The binder covered a mostly helical patch on the archaeal 50S ribosomal protein L30e, where leucines and a tyrosine lay among polar and charged side chains. The binder itself was a helical miniprotein of 65 residues.

Target sequence: MPIRLTRFHTPEERAVIERISQEVSVVKETGEIVYGAESTIQALQTETAQIVLITRYGKREIINKLKYLCKLSDTPFFMFPGDVRELGEACDRSHGISALAVLNPGSSDILKLNQGEDIESR

Starting binder: SREFKKEILKFVRKNGKLQRLLYKYEEKQGMDTESLVKLMENDDKAFAAFVKFIAEELKKRRKNQ

In silico complex, binder last:
């Protein structure tokens, strides 16, 4: 089922959003995933997060902290090109989420998103 | 901000890998943990130097894999 997008996304962004929805579905079936900023921070603290997805549009303080913690712990992260509702919907959840952590990719290709920046980037 | 630096240092002390790097950095600086953490919480340059140290150490480990 296609994700209902509320922003004018480019075809490239739409393709990324749809791919993420597909890969998350595979992780839910064959791997392990946690949702929300707090659960993501805990996964980073326990060194169990293999990749983090963070919304591009949401509370700036939360986004900036999550990016910083990912860079600091050398954990790959990907900036999801949508808001909290769109990320929640991509994950087939009834509520918006600002971030998620993949603990086990299972049979998915979610780790190939590896678009996060090193601490020293830029 | 000082509160942001405190949050980051709290995270470092709870993350096993980063905690070990903090101990290594303490040795290099010749300071005990509490003195060093307090310095980094209150001095942006000291905090940045530590973050740079972490980044360099993690970069070396990526190269070796």
């Amino acid at each position: 089922m296609p994700i209902r997008l509320t922003r004018f996304h480019t075809p490239e962004e739409r393709a990324v959003i749809e791919r993420i929805s597909q890969e998350v579905s595979v992780v839910k079936e064959t791997g392990e995933i946690v949702y929300g900023a707090e659960s993501t921070i805990q996964a980073l603290q326990t060194e169990t997060a293999q990749i983090v997805l963070i919304t591009r549009y949401g509370k700036r303080e939360i986004i900036n902290k999550l990016k910083y913690l990912c860079k600091l712990s050398d954990t790959p992260f990907f900036m999801f090109p949508g808001d909290v509702r769109e990320l929640g919907e991509a994950c087939d959840r009834s509520h918006g989420i600002s971030a998620l952590a993949v603990l086990n990719p299972g049979s998915s290709d979610i780790l190939k998103l590896n678009q996060g920046e090193d601490i020293e980037s830029r | 901000s000082r509160e942001f630096k405190k949050e980051i240092l709290k995270f470092v002390r709870k993350n096993g890998k980063l905690q070990r790097l903090l101990y290594k950095y303490e040795e290099k600086q010749g300071m005990d943990t509490e003195s060093l953490v307090k310095l980094m919480e209150n001095d942006d340059k000291a905090f940045a130097a530590f973050v740079k140290f972490i980044a360099e150490e993690l970069k070396k480990r990526r190269k070796n894999q």

On the target, I41, L44, Q45, K65, Y68, L69, K71, L72 and S73 lay in helices, with the acidic E47 and D74 in loops. All structures and binding effects described here came from computation, not measurement. Each mutant was made from the baseline, the best binder up to that point.

## Mutant 1

The mutation was F to Y at position 4, in binder helix 1, where the ring had rested against target Y68. It lowered predicted affinity. The tyrosine only grazed target K65 and Y68, suggesting that the added hydroxyl disturbed the ring packing without finding a partner.

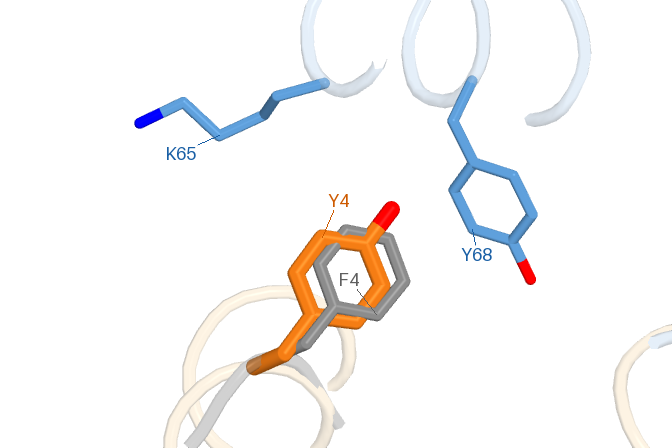
F to Y at position 4 beside target K65 and Y68, with the old side chain gray, the new one orange and target residues blue. Each close-up shows one of several predicted models, with close polar atoms joined by dashes; the description keeps to bonds found in a majority of the models.

## Mutant 2

E to N at position 7 replaced a helix 1 glutamate that had formed a salt bridge with target K65. The computed verdict was neutral, and the baseline stood. The asparagine made no lasting target contact, so the charge pair probably contributed little, as is common where water competes for charges.

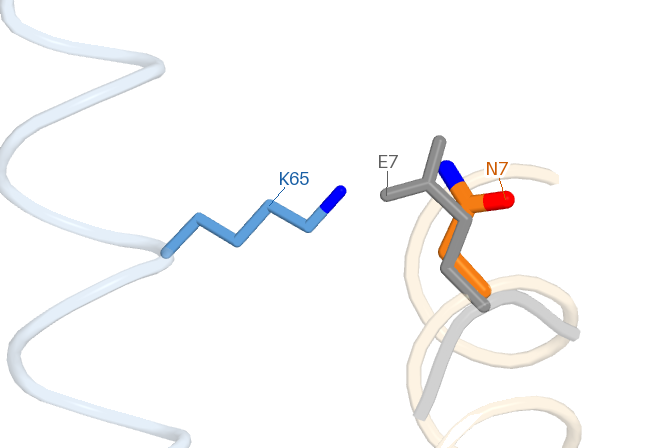
E to N at position 7, with target K65.

## Mutant 3

Three mutations fell in helix 1: F to N at position 4, E to Q at position 7 and F to Y at position 11. The old residues had touched, respectively, target Y68, target K65, and target L44, Q45, L69 and S73. The modelled complex appeared far less stable than the baseline. No reliable binding arrangement emerged. Making two nonpolar contacts more polar was a plausible cause, though no mutation was isolated.

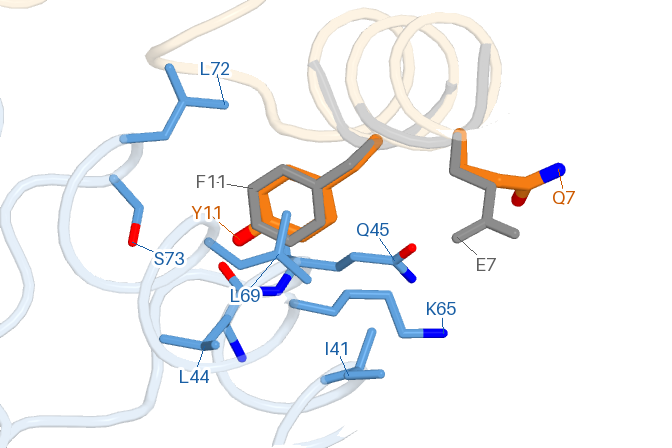
F to Y at position 11 and E to Q at position 7, laid onto the earlier design's pose, with target residues including L44, K65 and L69.

## Mutant 4

I to V at position 54 shortened a helix 4 side chain lying against target L72. This was expected to strengthen binding, and the mutant became the baseline. Valine kept the same contact. One carbon fewer may have eased the fit, but the contacts alone did not explain the gain.

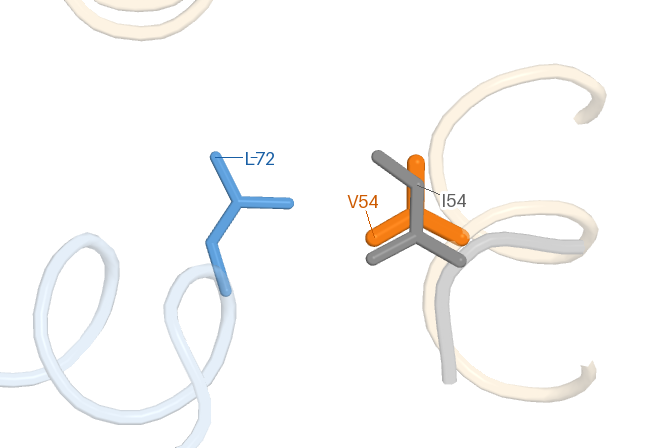
I to V at position 54, with target L72.

## Mutant 5

V to E at position 51 put a charge in helix 4, where valine had packed against target Y68. The mutation was predicted to be roughly binding-neutral and was not kept. Glutamate packed against Y68 and hydrogen-bonded to it, while binder I8 lost target L69 and binder V54 lost target L72. These effects may have cancelled.

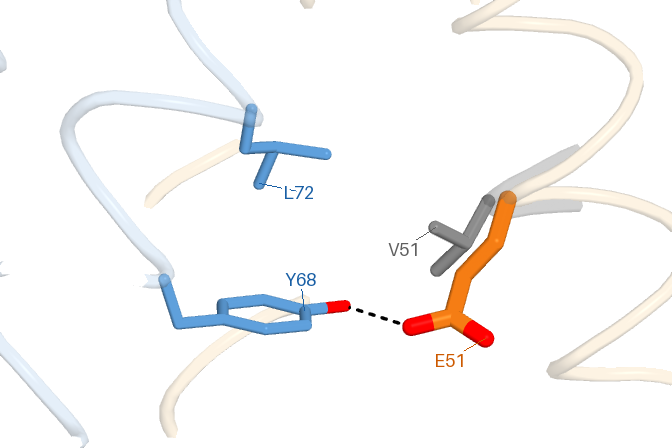
V to E at position 51, with target Y68 and L72.

## Mutant 6

N to F at position 15 altered a binder loop residue that had hydrogen-bonded to the backbone of target L44 and touched Q45 and E47. Against the baseline, the mutant ranked far lower for predicted binding. The ring touched all three residues but could not make the hydrogen bond, and neighboring binder G16 lost its backbone bond to target E47. A bulky nonpolar group seemingly suited this polar turn poorly.

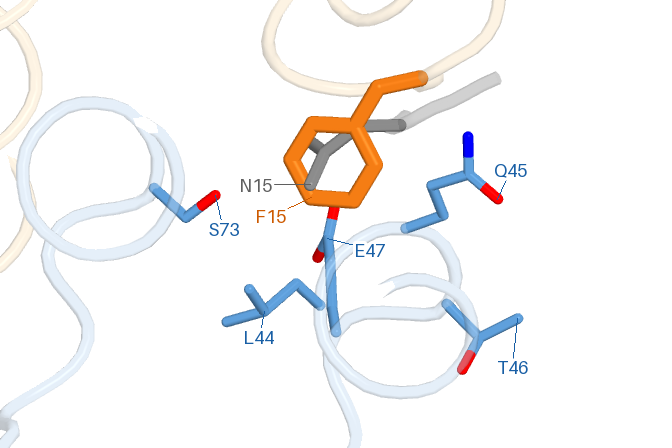
N to F at position 15, with target residues including L44, Q45 and E47.

## Mutant 7

This mutant combined G to N at position 16, L to Y at position 18 and R to H at position 62. In helix 2, the glycine backbone had bonded to target E47 and the leucine had touched target L72 and S73; the helix 4 arginine had paired with target D74. Predicted affinity fell sharply. The complex could not be modelled confidently. Crowding at 16 or 18, or a lost salt bridge, might have contributed.

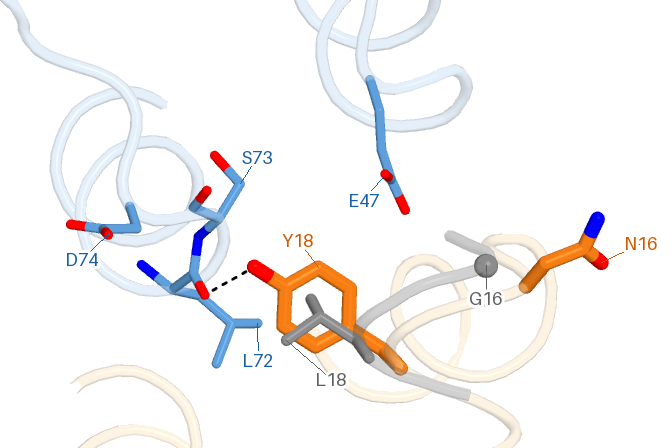
L to Y at position 18 and G to N at position 16, with target E47, L72, S73 and D74.

## Mutant 8

The mutations were F to Y at position 11, V to F at position 12 and K to R at position 17. Binder F11 had covered target I41, L44, Q45, L69 and S73, and V12 had grazed target L72. Binder K17 had bonded through its backbone to target E47, and also to the backbone of target S73. The computed verdict was strongly destabilizing. The binder's placement became uncertain, perhaps because two enlarged side chains crowded helix 1.

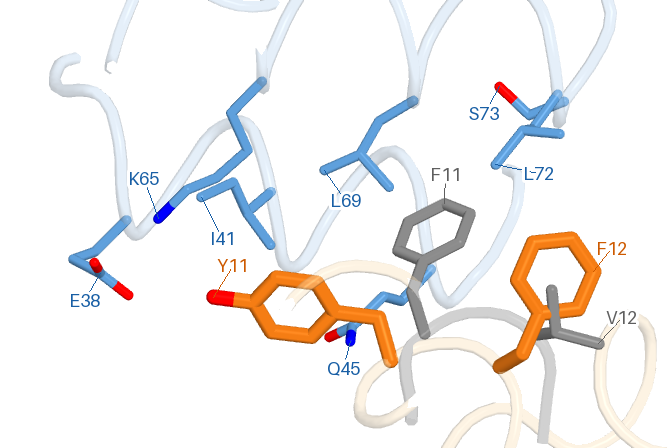
F to Y at position 11 and V to F at position 12, with target residues including I41, L69 and L72.

## Mutant 9

V to L at position 51 enlarged the nonpolar side chain facing target Y68. The modelled complex appeared much less stable than the baseline. Leucine still touched Y68, but binder N15 lost target Q45, and binder K17 and L18 both lost target S73. Since the longer glutamate had been tolerated, leucine's branched, nonpolar bulk may have shifted the binder.

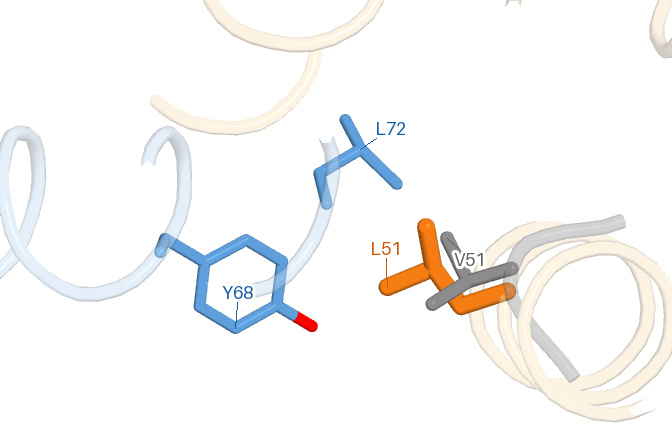
V to L at position 51, with target Y68 and L72.

## Mutant 10

N to H at position 15 and K to R at position 17 accompanied V to E at position 51. The first two positions had engaged target L44, Q45, E47 and S73, and the third target Y68. The combination was expected to strengthen binding, and all three mutations entered the baseline.

Histidine touched target Q45 and E47, arginine added a salt bridge to E47, and glutamate hydrogen-bonded to Y68, although the bonds to the L44 and S73 backbones disappeared. The glutamate alone had been neutral, so the gain probably involved position 15, position 17 or both.

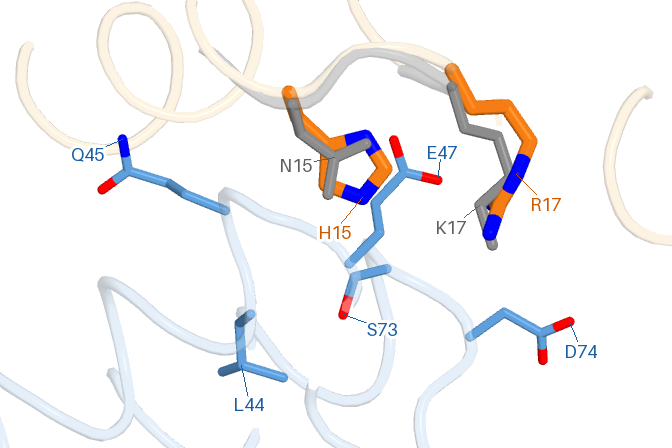
N to H at position 15 and K to R at position 17, with target residues including Q45, E47 and S73.

## Mutant 11

H to R at position 15 replaced the loop ring lying against target Q45 and E47. This was a large predicted loss for binding. Arginine merely brushed Q45, and binder G16 lost its bond to target E47, as it had with phenylalanine. The turn apparently favored a compact side chain, even over a positive charge near an acid.

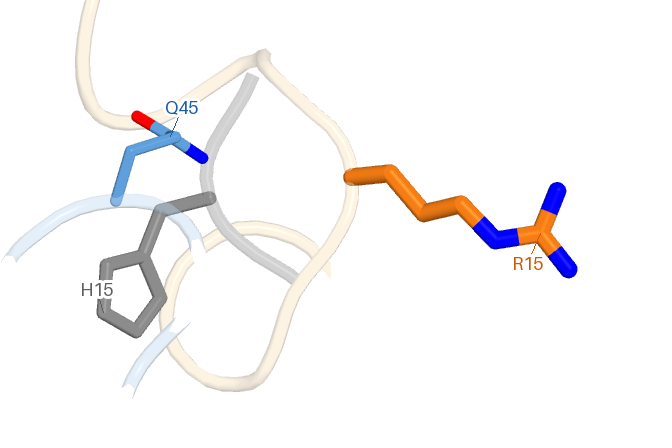
H to R at position 15, with target Q45 and the old binder laid onto the new pose.

## Mutant 12

The mutations were H to S at position 15, R to K at position 17 and N to D at position 42. Binder H15 had touched target Q45 and E47, R17 had paired with E47, and N42 in helix 3 had no stable target contact. The mutant ranked below the baseline for predicted binding. Serine reached only Q45; lysine regained the bond to target S73 but formed no salt bridge; aspartate stayed unengaged. A looser hold on E47 was one possible reason.

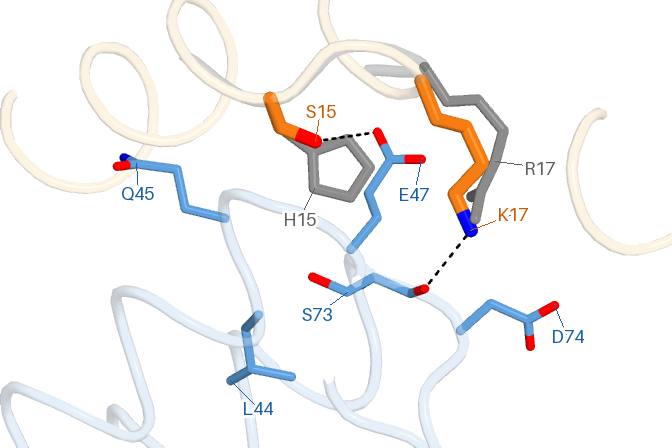
R to K at position 17 and H to S at position 15, with target residues including Q45, E47 and S73.

## Mutant 13

E to D at position 7, L to F at position 18 and R to L at position 62 changed residues that had met target K65, L72 and D74, respectively. Predicted affinity dropped steeply. Aspartate kept its salt bridge, but leucine hardly reached D74. Phenylalanine spread across target Q45, L72 and S73, while binder H15 lost Q45 and E47. The larger ring may have displaced the loop, though the lost charge pair could also have mattered.

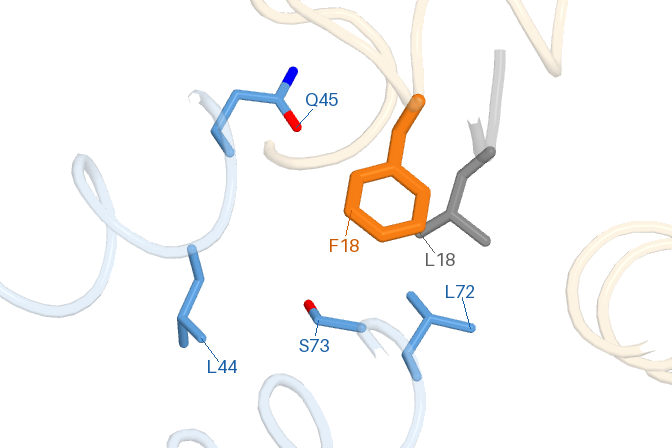
L to F at position 18, with target L44, Q45, L72 and S73.

## Mutant 14

L to N at position 58 made a helix 4 residue polar where it had rested against target D74. The computed verdict was stabilizing, and the mutant became the baseline. Asparagine still touched D74 and hydrogen-bonded to the backbone of target K71 and L72. Backbone carbonyls near a helix end often lack partners, and an amide probably served them as leucine could not.

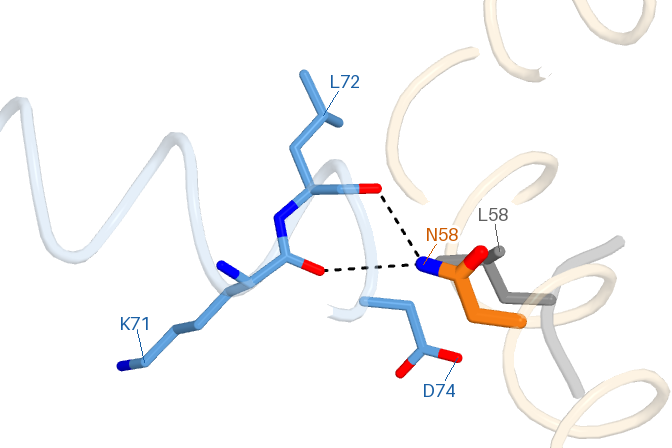
L to N at position 58, with target K71, L72 and D74.

## Mutant 15

E to D at position 51 shortened the acid bonded to target Y68. The modelled complex appeared about as stable as the baseline, which was retained. Aspartate preserved both the hydrogen bond and the packing, so either length seemed adequate.

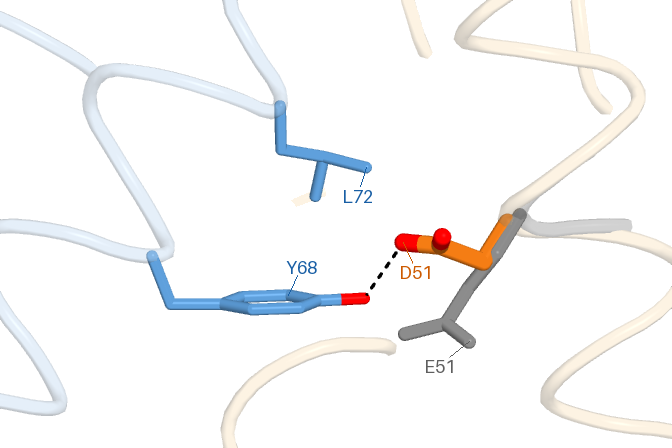
E to D at position 51, with target Y68 and L72.

## Mutant 16

This mutant carried E to Y at position 7, F to M at position 11 and R to Q at position 61. Binder E7 and R61 had formed salt bridges with target K65 and D74, and F11 had covered target I41, L44, Q45 and L69. The set was expected to weaken binding greatly. Both bridges vanished, and methionine reached only L69. Losing the ring's broad coverage was a likely contributor, though it was not tested alone.

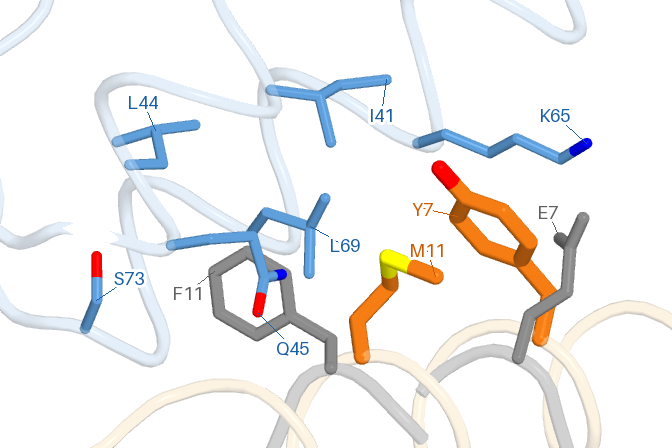
F to M at position 11 and E to Y at position 7, with target residues including L44, K65 and L69.

## Mutant 17

E to D at position 7, this time alone, shortened the partner of target K65. It was predicted to be about binding-neutral and was not adopted. The salt bridge survived, suggesting that the other two mutations accounted for the decline of mutant 13.

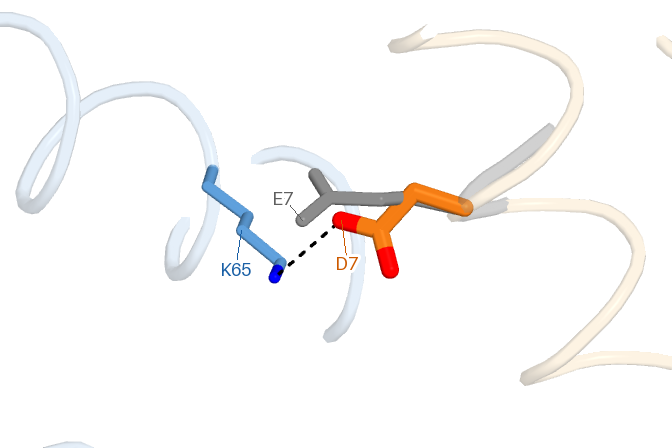
E to D at position 7, with target K65.

## Mutant 18

The mutations were F to M at position 4, R to K at position 17 and N to Y at position 58. The old residues had engaged target Y68, target E47, and target K71, L72 and D74, respectively. The mutant ranked below the baseline for predicted binding. Lysine kept the backbone bond to E47, but methionine left Y68. Tyrosine bonded to L72 but not K71, and binder V54 lost L72. Either position 4 or position 58 could have been responsible.

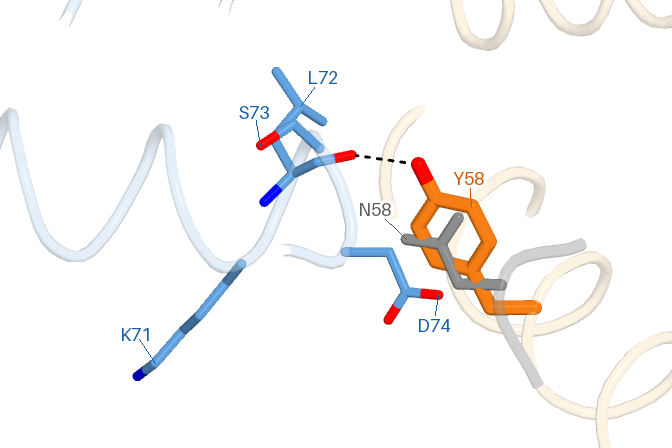
N to Y at position 58, with target K71, L72, S73 and D74.

## Mutant 19

F to K at position 11 came with H to T at position 15 and R to V at position 17. The phenylalanine had covered target I41, L44, Q45 and L69, and the other two had both met target E47. Predicted affinity fell greatly. No dependable pose was found. A charge on the nonpolar patch was probably costly, but the three effects could not be separated.

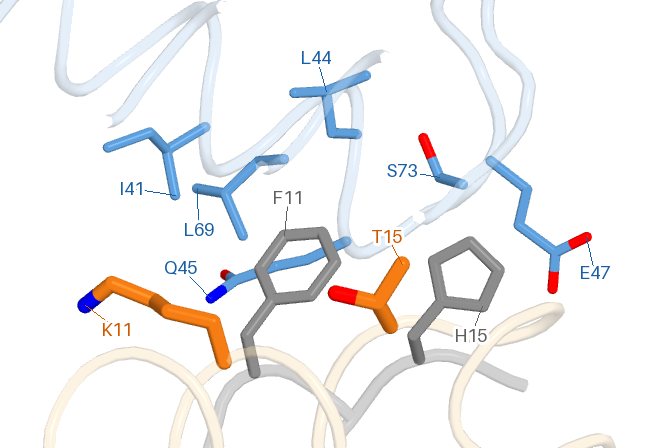
F to K at position 11 and H to T at position 15, with target residues including L44, E47 and L69.

## What the predictions favored

The best design was mutant 14, which carried H15, R17, E51, V54 and N58. Its predicted binding far exceeded that of the starting binder, and its interface was modelled with confidence.

Final binder: SREFKKEILKFVRKHGRLQRLLYKYEEKQGMDTESLVKLMENDDKAFAAFEKFVAEENKKRRKNQ

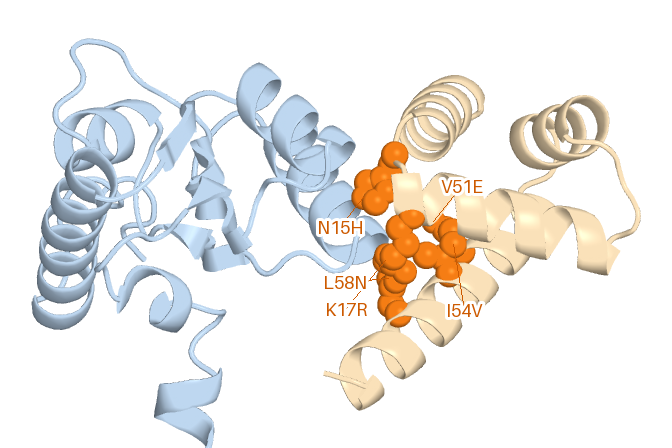
The whole final complex, with the target pale blue, the binder pale orange and side chains that differ from the start as orange spheres.

The predictions favored a nonpolar center: binder F4 and I8 on target Y68, F11 across target I41, L44, Q45 and L69, and L18 and a small V54 on target L72. Every mutant that replaced F11 or L18 fared much worse, although always with other mutations present.

Around this center they favored fitted polar groups. Binder H15, G16 and R17 met target E47, the last two through their backbones; the arginine's salt bridge did not persist in the final model. An amide at binder position 58 engaged the target's helix end, while binder R61 and R62 paired with target D74. Position 7 tolerated E, D or N, and position 51 tolerated V, E or D. The clearest things to avoid were tyrosine at position 4, phenylalanine or arginine at position 15, and leucine at position 51.